The site on this target, a RusA family crossover junction endodeoxyribonuclease from Caulobacteraceae, posed a mixed chemical problem. It offered the edge of a β-strand, with backbone groups available for hydrogen bonding, beside a patch of leucine and valine side chains. Aspartates bordered that patch, while the strand itself carried both positive and negative charges. A binder had to fit all of these within one small area.

The target sequence was: MSNEIDNLKWLGGAVVRGRTIGDVWQFEINEVTSQARVYKQALHEFFRTQMPLRPKWGEFEVDVQIHLNPNFPQIDVDNVAKAVLDGIKSHVFVDDSQIMRLLVEKLPSESEKLFIEVRKR

The starting design, a 90-residue minibinder, was: EALRLRKERKLSREEVELAKRLEEYLKEIRKELSKMDVYDIMEVIMKFFKENGVKNSDVESMEADKSGNLEFAFASGLIIEIPKEFLRKR

Nothing here was measured, and every structure and outcome came from computation. In the starting model, the binder's second strand paired with the target's edge, joining binder Glu60, Met62 and Ala64 to target Lys106, Val104 and Leu102 through backbone hydrogen bonds. The binder's second helix lay alongside, bringing Tyr39, Met46 and Lys50 to the target's surface. All edits were made to the binder, and each variant was built on and compared with the current lead, initially the starting design.

Lys66Tyr was strongly disfavored by the calculation. Binder Lys66, in the loop after the pairing strand, had rested against target Arg101, but with tyrosine there the complex could not be modelled reliably. A rigid ring may have been harder to accommodate than a flexible, charged chain, although no dependable structure was available to show this. The starting design remained the current lead.

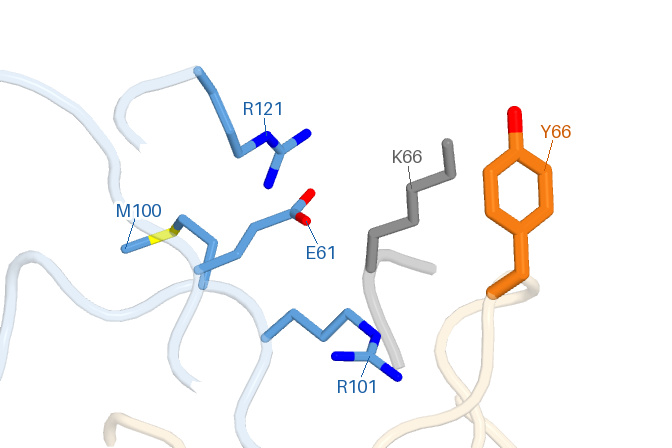
Lys66Tyr is overlaid on the starting pose near target Glu61, Met100, Arg101 and Arg121, with the old side chain gray, the new one orange and target residues blue. In every panel, a dashed line is a polar contact in that particular model; only those that persist from model to model count as bonds in the text.

With Glu43Gln + Lys50Arg + Glu60Val, predicted affinity increased. Binder Lys50 had formed a salt bridge with target Asp78, whereas arginine, with its broad guanidinium group, reached both Asp76 and Asp78. Position 43 only grazed target Lys82 before and after, and Val60 kept the backbone hydrogen bond to target Lys106. Valine suits β-strands, and removing two glutamates may also have eased the approach to an acidic surface. The extra salt bridge was the most visible explanation, but the edits were not separated. All three were carried forward in the new lead.

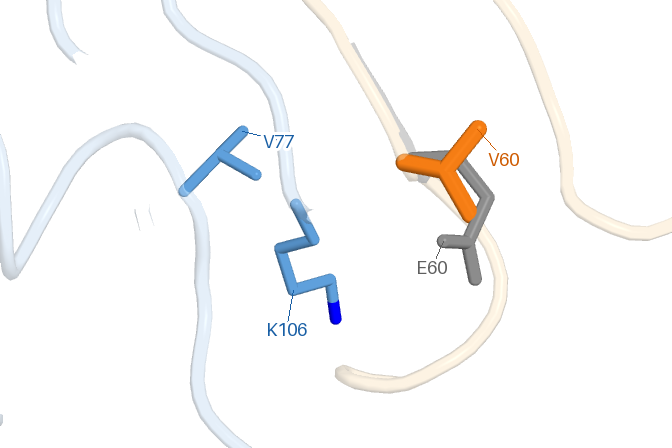
Glu60Val is shown with target Val77 and Lys106.

Predicted binding was much weaker for Met46Phe + Val60Ile + Lys66Ser. In the current lead, binder Met46 lay against target Asp78, Val60 paired with target Lys106, and Lys66 only brushed target Glu61, Met100 and Arg101. The variant gave no trustworthy arrangement of the two chains. Replacing a pliable methionine with a ring inside the interface was a plausible cause, though either of the other edits could have contributed.

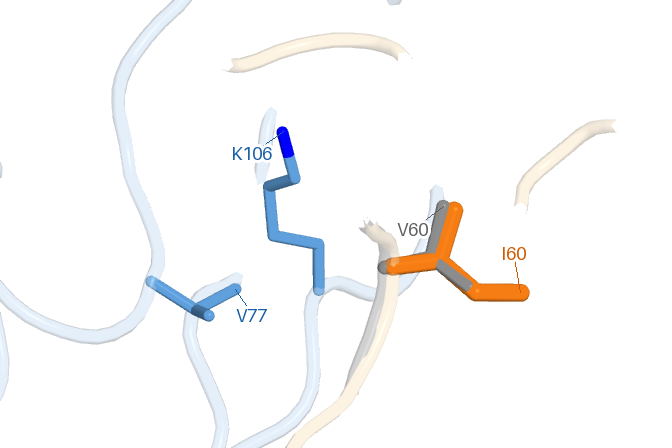
Val60Ile is overlaid on the current lead's pose beside target Val77 and Lys106.

Lys66Trp, tried alone, was predicted to be very harmful. Although the binder's lysine made only glancing contact with the target in this lead, the tryptophan variant had no reliable docked structure. Together with the tyrosine result, this suggested that large aromatic side chains did not suit position 66. The lysine's light contacts did not explain the size of the loss.

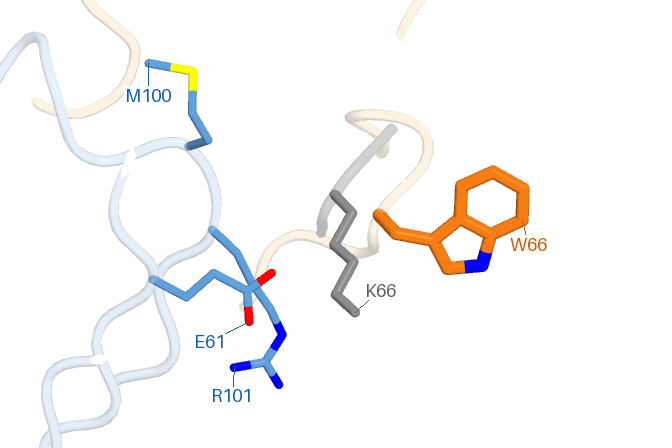
Lys66Trp is superimposed on the current lead's pose near target Glu61, Met100 and Arg101.

For Asp37Glu + Glu63Arg + Lys66Gln, predicted affinity was lower. Binder Glu63 had formed a salt bridge with target Arg101, and arginine replaced this attraction with neighboring positive charges, while still touching target Leu103. Binder Glu37 remained near the like charge of target Asp95 and lost the contact that aspartate had made with Ser97. There were gains as well: binder Gln66 hydrogen-bonded to target Glu61 and lay against Arg101 and Arg121, and binder Gln43 settled against target Lys82. The unfavorable charge pairings probably outweighed them, and the lead stayed as it was.

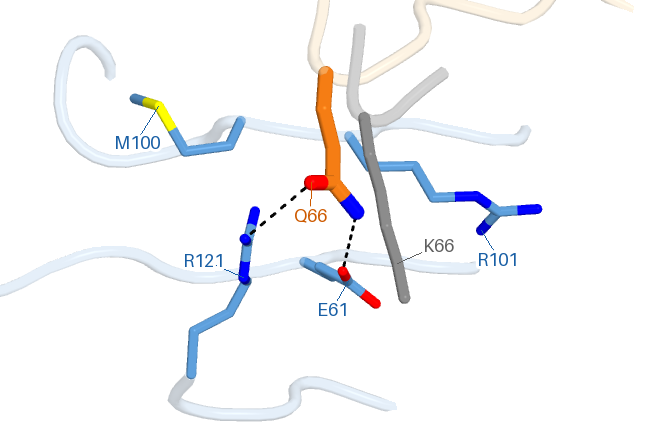
Lys66Gln is shown among target Glu61, Met100, Arg101 and Arg121.

The calculation heavily disfavored Met46Lys + Asn56Gln. Binder Met46 and Asn56 had lain against target Asp78 and Asp76, respectively, but the variant docked in a different way. Lys46 now hydrogen-bonded to the backbone of target Asn30 and Glu112, and Gln56 met target Phe72. A lysine near Asp78 might have looked attractive on charge alone, yet that pairing did not form. One or both edits apparently made the original fit less favorable.

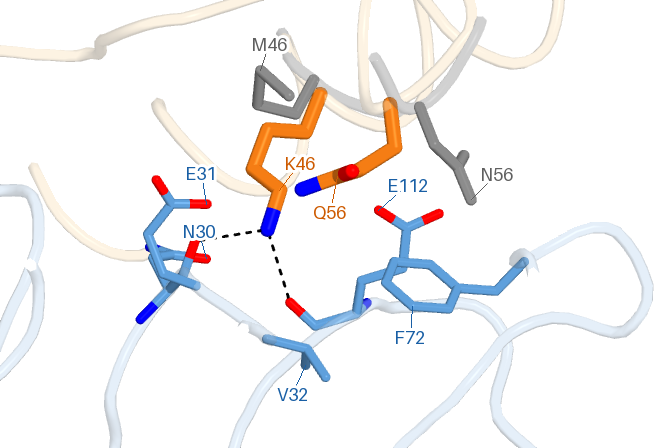
Asn56Gln and Met46Lys are shown with the earlier binder laid onto the variant's pose, near target Asn30, Glu31, Val32, Phe72 and Glu112.

Glu23Gln + Asp37Asn was predicted to be helpful. Binder Asp37 had touched target Ser97 while sitting close to the negative charge of Asp95. Asparagine, nearly the same shape but neutral, kept the contact without the repulsion. Position 23, in the binder's first helix, had no consistent contact with the target in either form, and binder Tyr39 lost its packing and hydrogen bond with target Lys82. Relief of the repulsion was the likeliest source of the gain, though an effect of Gln23 on overall charge could not be excluded. This variant became the current lead.

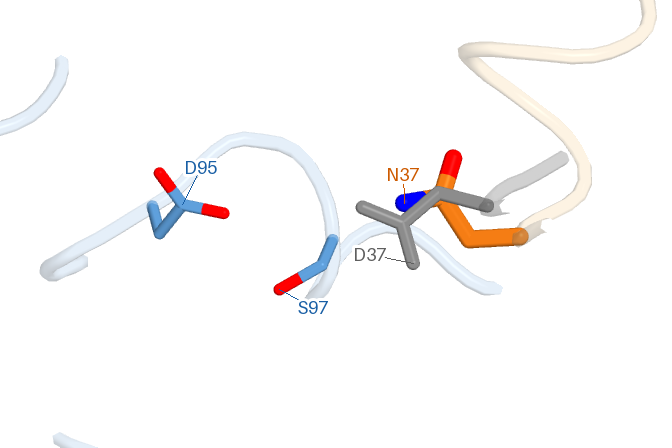
Asp37Asn is shown beside target Asp95 and Ser97.

Predicted affinity fell sharply with Met46Tyr + Asn56Glu. In the current lead, binder Asn56 nestled against target Gln74, Ile75 and Asp76, with a backbone hydrogen bond to Lys106, while binder Met46 touched target Asp78. No dependable complex emerged for the variant. Glutamate would have brought a negative charge toward Asp76, and tyrosine a rigid ring toward Asp78, so either could have disturbed the fit.

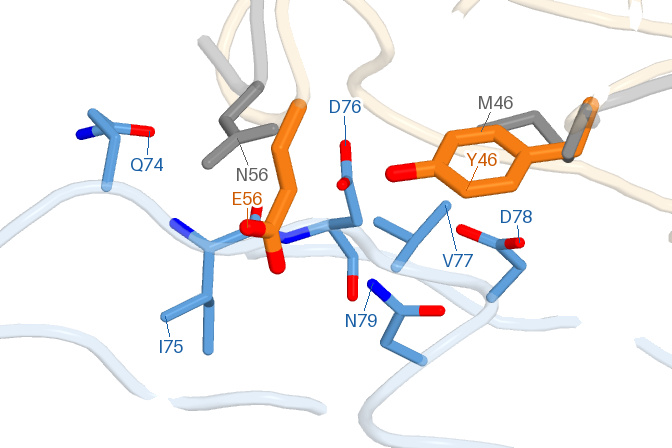
Asn56Glu and Met46Tyr are overlaid on the current lead's pose along target residues Gln74 to Asn79.

Gln23Glu + Asn37Asp + Arg50Lys, which undid three earlier edits, made predicted binding weaker. Binder Asp37 again sat near target Asp95, and position 23 still had no lasting contact. Binder Lys50, however, bridged both target Asp76 and Asp78 and added a hydrogen bond to Asn79. Arginine was therefore not the only side chain able to engage both aspartates. The restored negative charges offered a simpler explanation for the decline, and the current lead was retained.

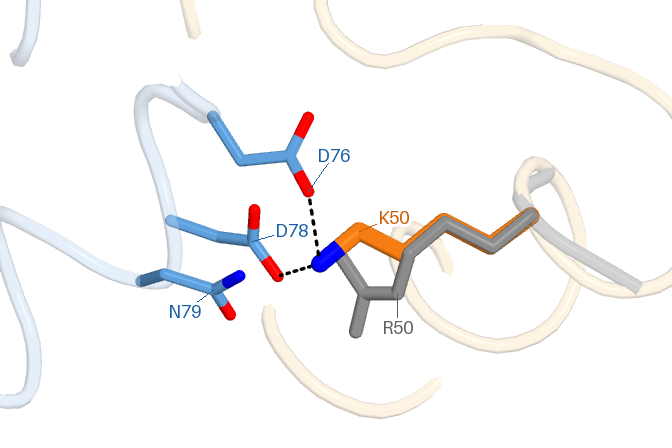
Arg50Lys is shown with target Asp76, Asp78 and Asn79.

Asn37Gln + Ala64Gln lowered predicted affinity greatly. The edited positions kept their contacts, binder Gln37 with target Ser97 and binder Gln64 with the backbone of target Leu102. The losses appeared nearby, where binder Tyr39 left target Leu85 and Asp96, and binder Met42 left target Leu102. One or both of the longer side chains may have pushed the binder's helix away from the hydrophobic patch.

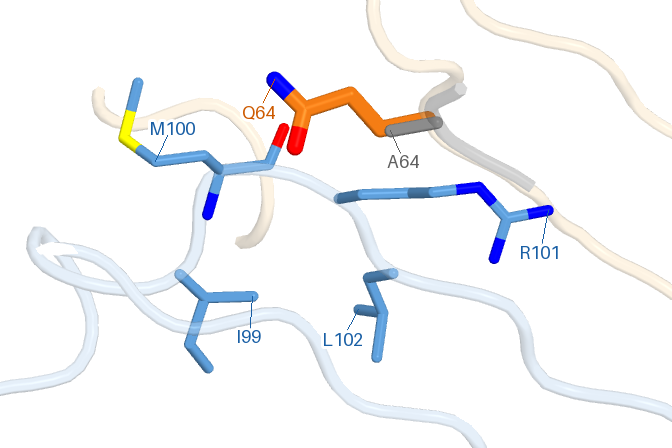
Ala64Gln is shown next to target Ile99, Met100, Arg101 and Leu102.

Ala64Val + Asp65Ser was also strongly disfavored by the calculation. Binder Val64 preserved the backbone pairing with target Leu102 and added contact with Arg101. Binder Ser65 made a backbone hydrogen bond to target Arg101, which Asp65 had scarcely reached. These contacts did not account for the loss. Both variants that enlarged Ala64 fared badly, which hinted at limited room, but each included another edit.

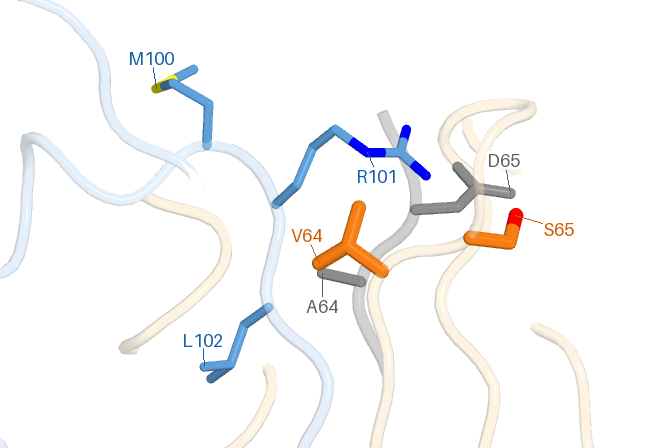
Ala64Val and Asp65Ser are shown against target Met100, Arg101 and Leu102.

Predicted binding became far weaker with Asn37Asp + Tyr39Asp + Glu63Arg. Binder Tyr39 had covered target Leu85, Asp96 and Leu102, Asn37 had touched target Ser97, and Glu63 had paired with target Arg101. The variant could not be placed with confidence. Each edit was chemically suspect: Asp39 put a charge where a ring had covered leucines, Asp37 restored an acid near target Asp95, and Arg63 reversed the charge facing target Arg101.

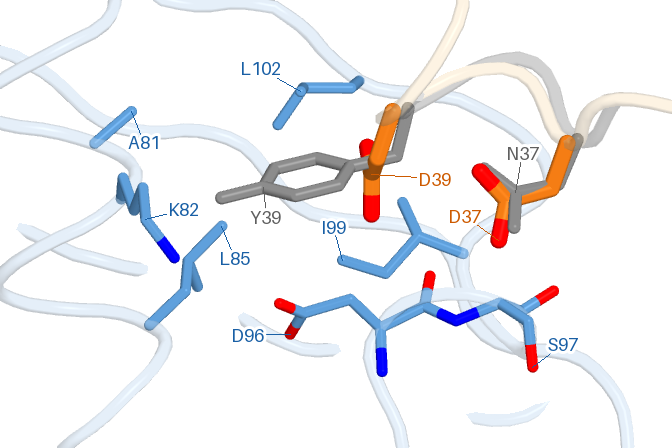
Tyr39Asp and Asn37Asp are overlaid on the current lead's pose near target Lys82, Leu85, Asp96, Ser97 and Leu102.

Asn56Ser gave a higher predicted affinity. In this binder loop, serine preserved asparagine's contacts with target Gln74, Ile75 and Asp76, as well as the backbone hydrogen bond to Lys106, and added a hydrogen bond to Asp76. The short side chain probably placed its hydroxyl at a good distance from the aspartate, a reading consistent with the poor results of variants carrying the longer glutamine or glutamate. Here the gain could be assigned to a single edit, and Ser56 was carried forward in the new lead.

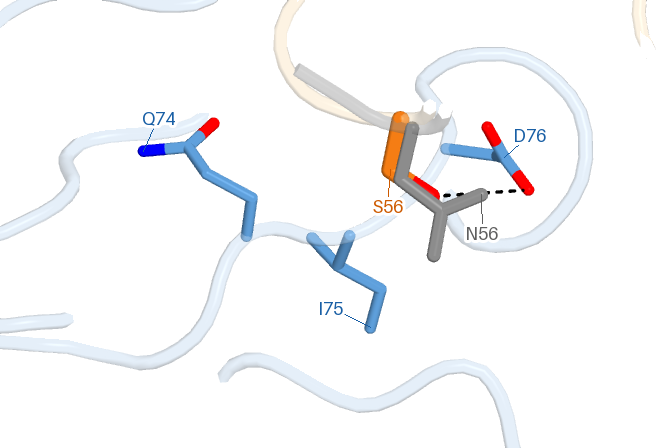
Asn56Ser is shown with target Gln74, Ile75 and Asp76.

The calculation found Asp58Val very harmful. Binder Asp58 had no persistent contact with the target, yet replacing it left the docking uncertain, so no lost interface contact explained the result. Aspartate often supports turns that β-branched valine accommodates poorly, and it may have helped shape the loop between binder Ser56 and the pairing strand.

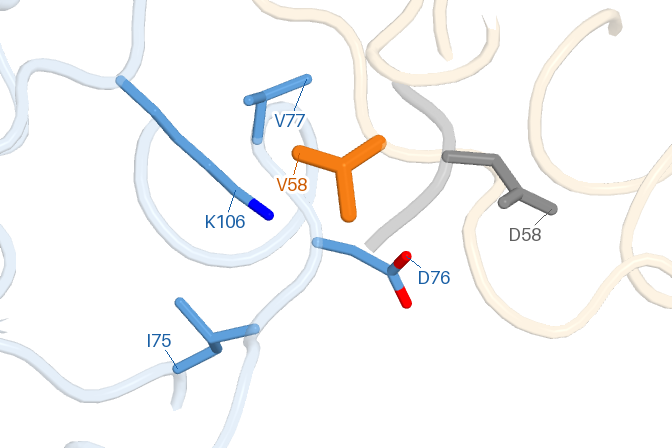
Asp58Val is superimposed on the current lead's pose near target Ile75, Asp76, Val77 and Lys106.

With Met46Ala + Lys66Trp, predicted affinity decreased steeply. In the current lead, binder Met46 spanned target Val77 and Asp78, and Lys66 leaned on target Arg101. The variant yielded no credible complex. Alanine would have removed much of the packing at position 46, but Lys66Trp had already been strongly disfavored alone in an earlier lead, so the cost of the alanine remained unknown.

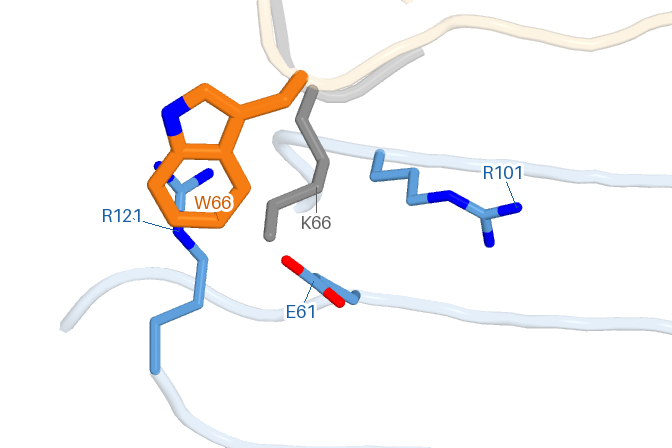
Lys66Trp is overlaid on the current lead's pose near target Glu61, Arg101 and Arg121.

Tyr39Leu + Asp58Val weakened predicted binding, though less severely than Asp58Val alone. The binder shifted on the target. Its Leu39 kept target Leu85 and Asp96 but exchanged Leu102 for Lys82, and its Val58 now touched target Lys106 and paired with that residue's backbone. Binder Met42 and Gln43 gained contact with target Asp78, binder Asn37 moved from target Ser97 to Asp96, and binder Ser56 lost target Gln74 and Ile75. Leucine seemed to permit an alternative fit that partly accommodated Val58, but the variant did not replace the current lead.

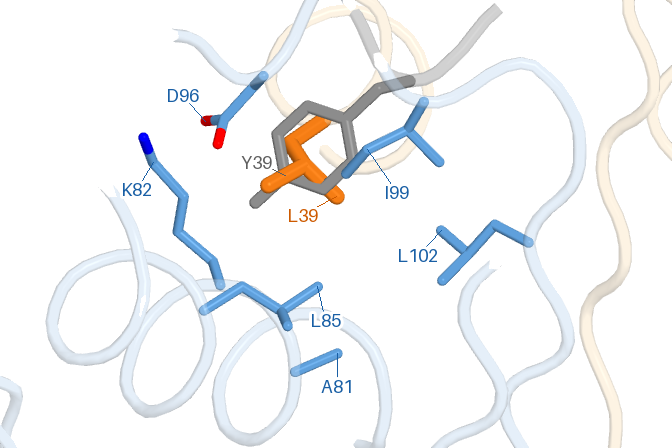
Tyr39Leu is shown among target Ala81, Lys82, Leu85, Asp96, Ile99 and Leu102.

The best design overall was the one completed by Asn56Ser. It differed from the start by Glu23Gln + Asp37Asn + Glu43Gln + Lys50Arg + Asn56Ser + Glu60Val, and its predicted binding was much stronger, with a confidently modelled interface.

Its sequence was: EALRLRKERKLSREEVELAKRLQEYLKEIRKELSKMNVYDIMQVIMKFFRENGVKSSDVVSMEADKSGNLEFAFASGLIIEIPKEFLRKR

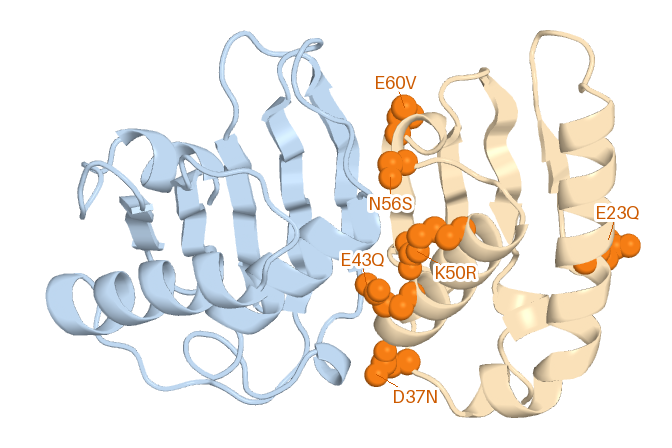
The whole final complex is shown with the target pale blue, the binder pale orange and the side chains that differ from the start as orange spheres.

The predictions favored a binder that paired its strand with the target's edge and covered the adjacent patch with a helix. Binder Val60, Met62 and Ala64 supplied the backbone hydrogen bonds to target Lys106, Val104 and Leu102. Hydrophobic side chains carried the packing: binder Tyr39 on target Leu85 and Leu102, Met42 on Leu102, Met46 on Val77, and Met62 on Val77 and Val104. Around that core, the favored designs had a positive side chain at binder position 50 for target Asp76 and Asp78, a small hydrogen-bond donor at 56 for Asp76, a neutral asparagine at 37 near Asp95, and an acid at 63 for Arg101. Binder Gln43 added a hydrogen bond to the backbone of target Asp78.

The clearest things to avoid, according to the predictions, were large aromatic side chains at binder position 66 and valine at 58, even though neither position contributed much contact. Evidence from combined edits also argued against replacing Met46, enlarging Ala64, placing acids at 37, 39 or 56, and putting a positive charge opposite target Arg101.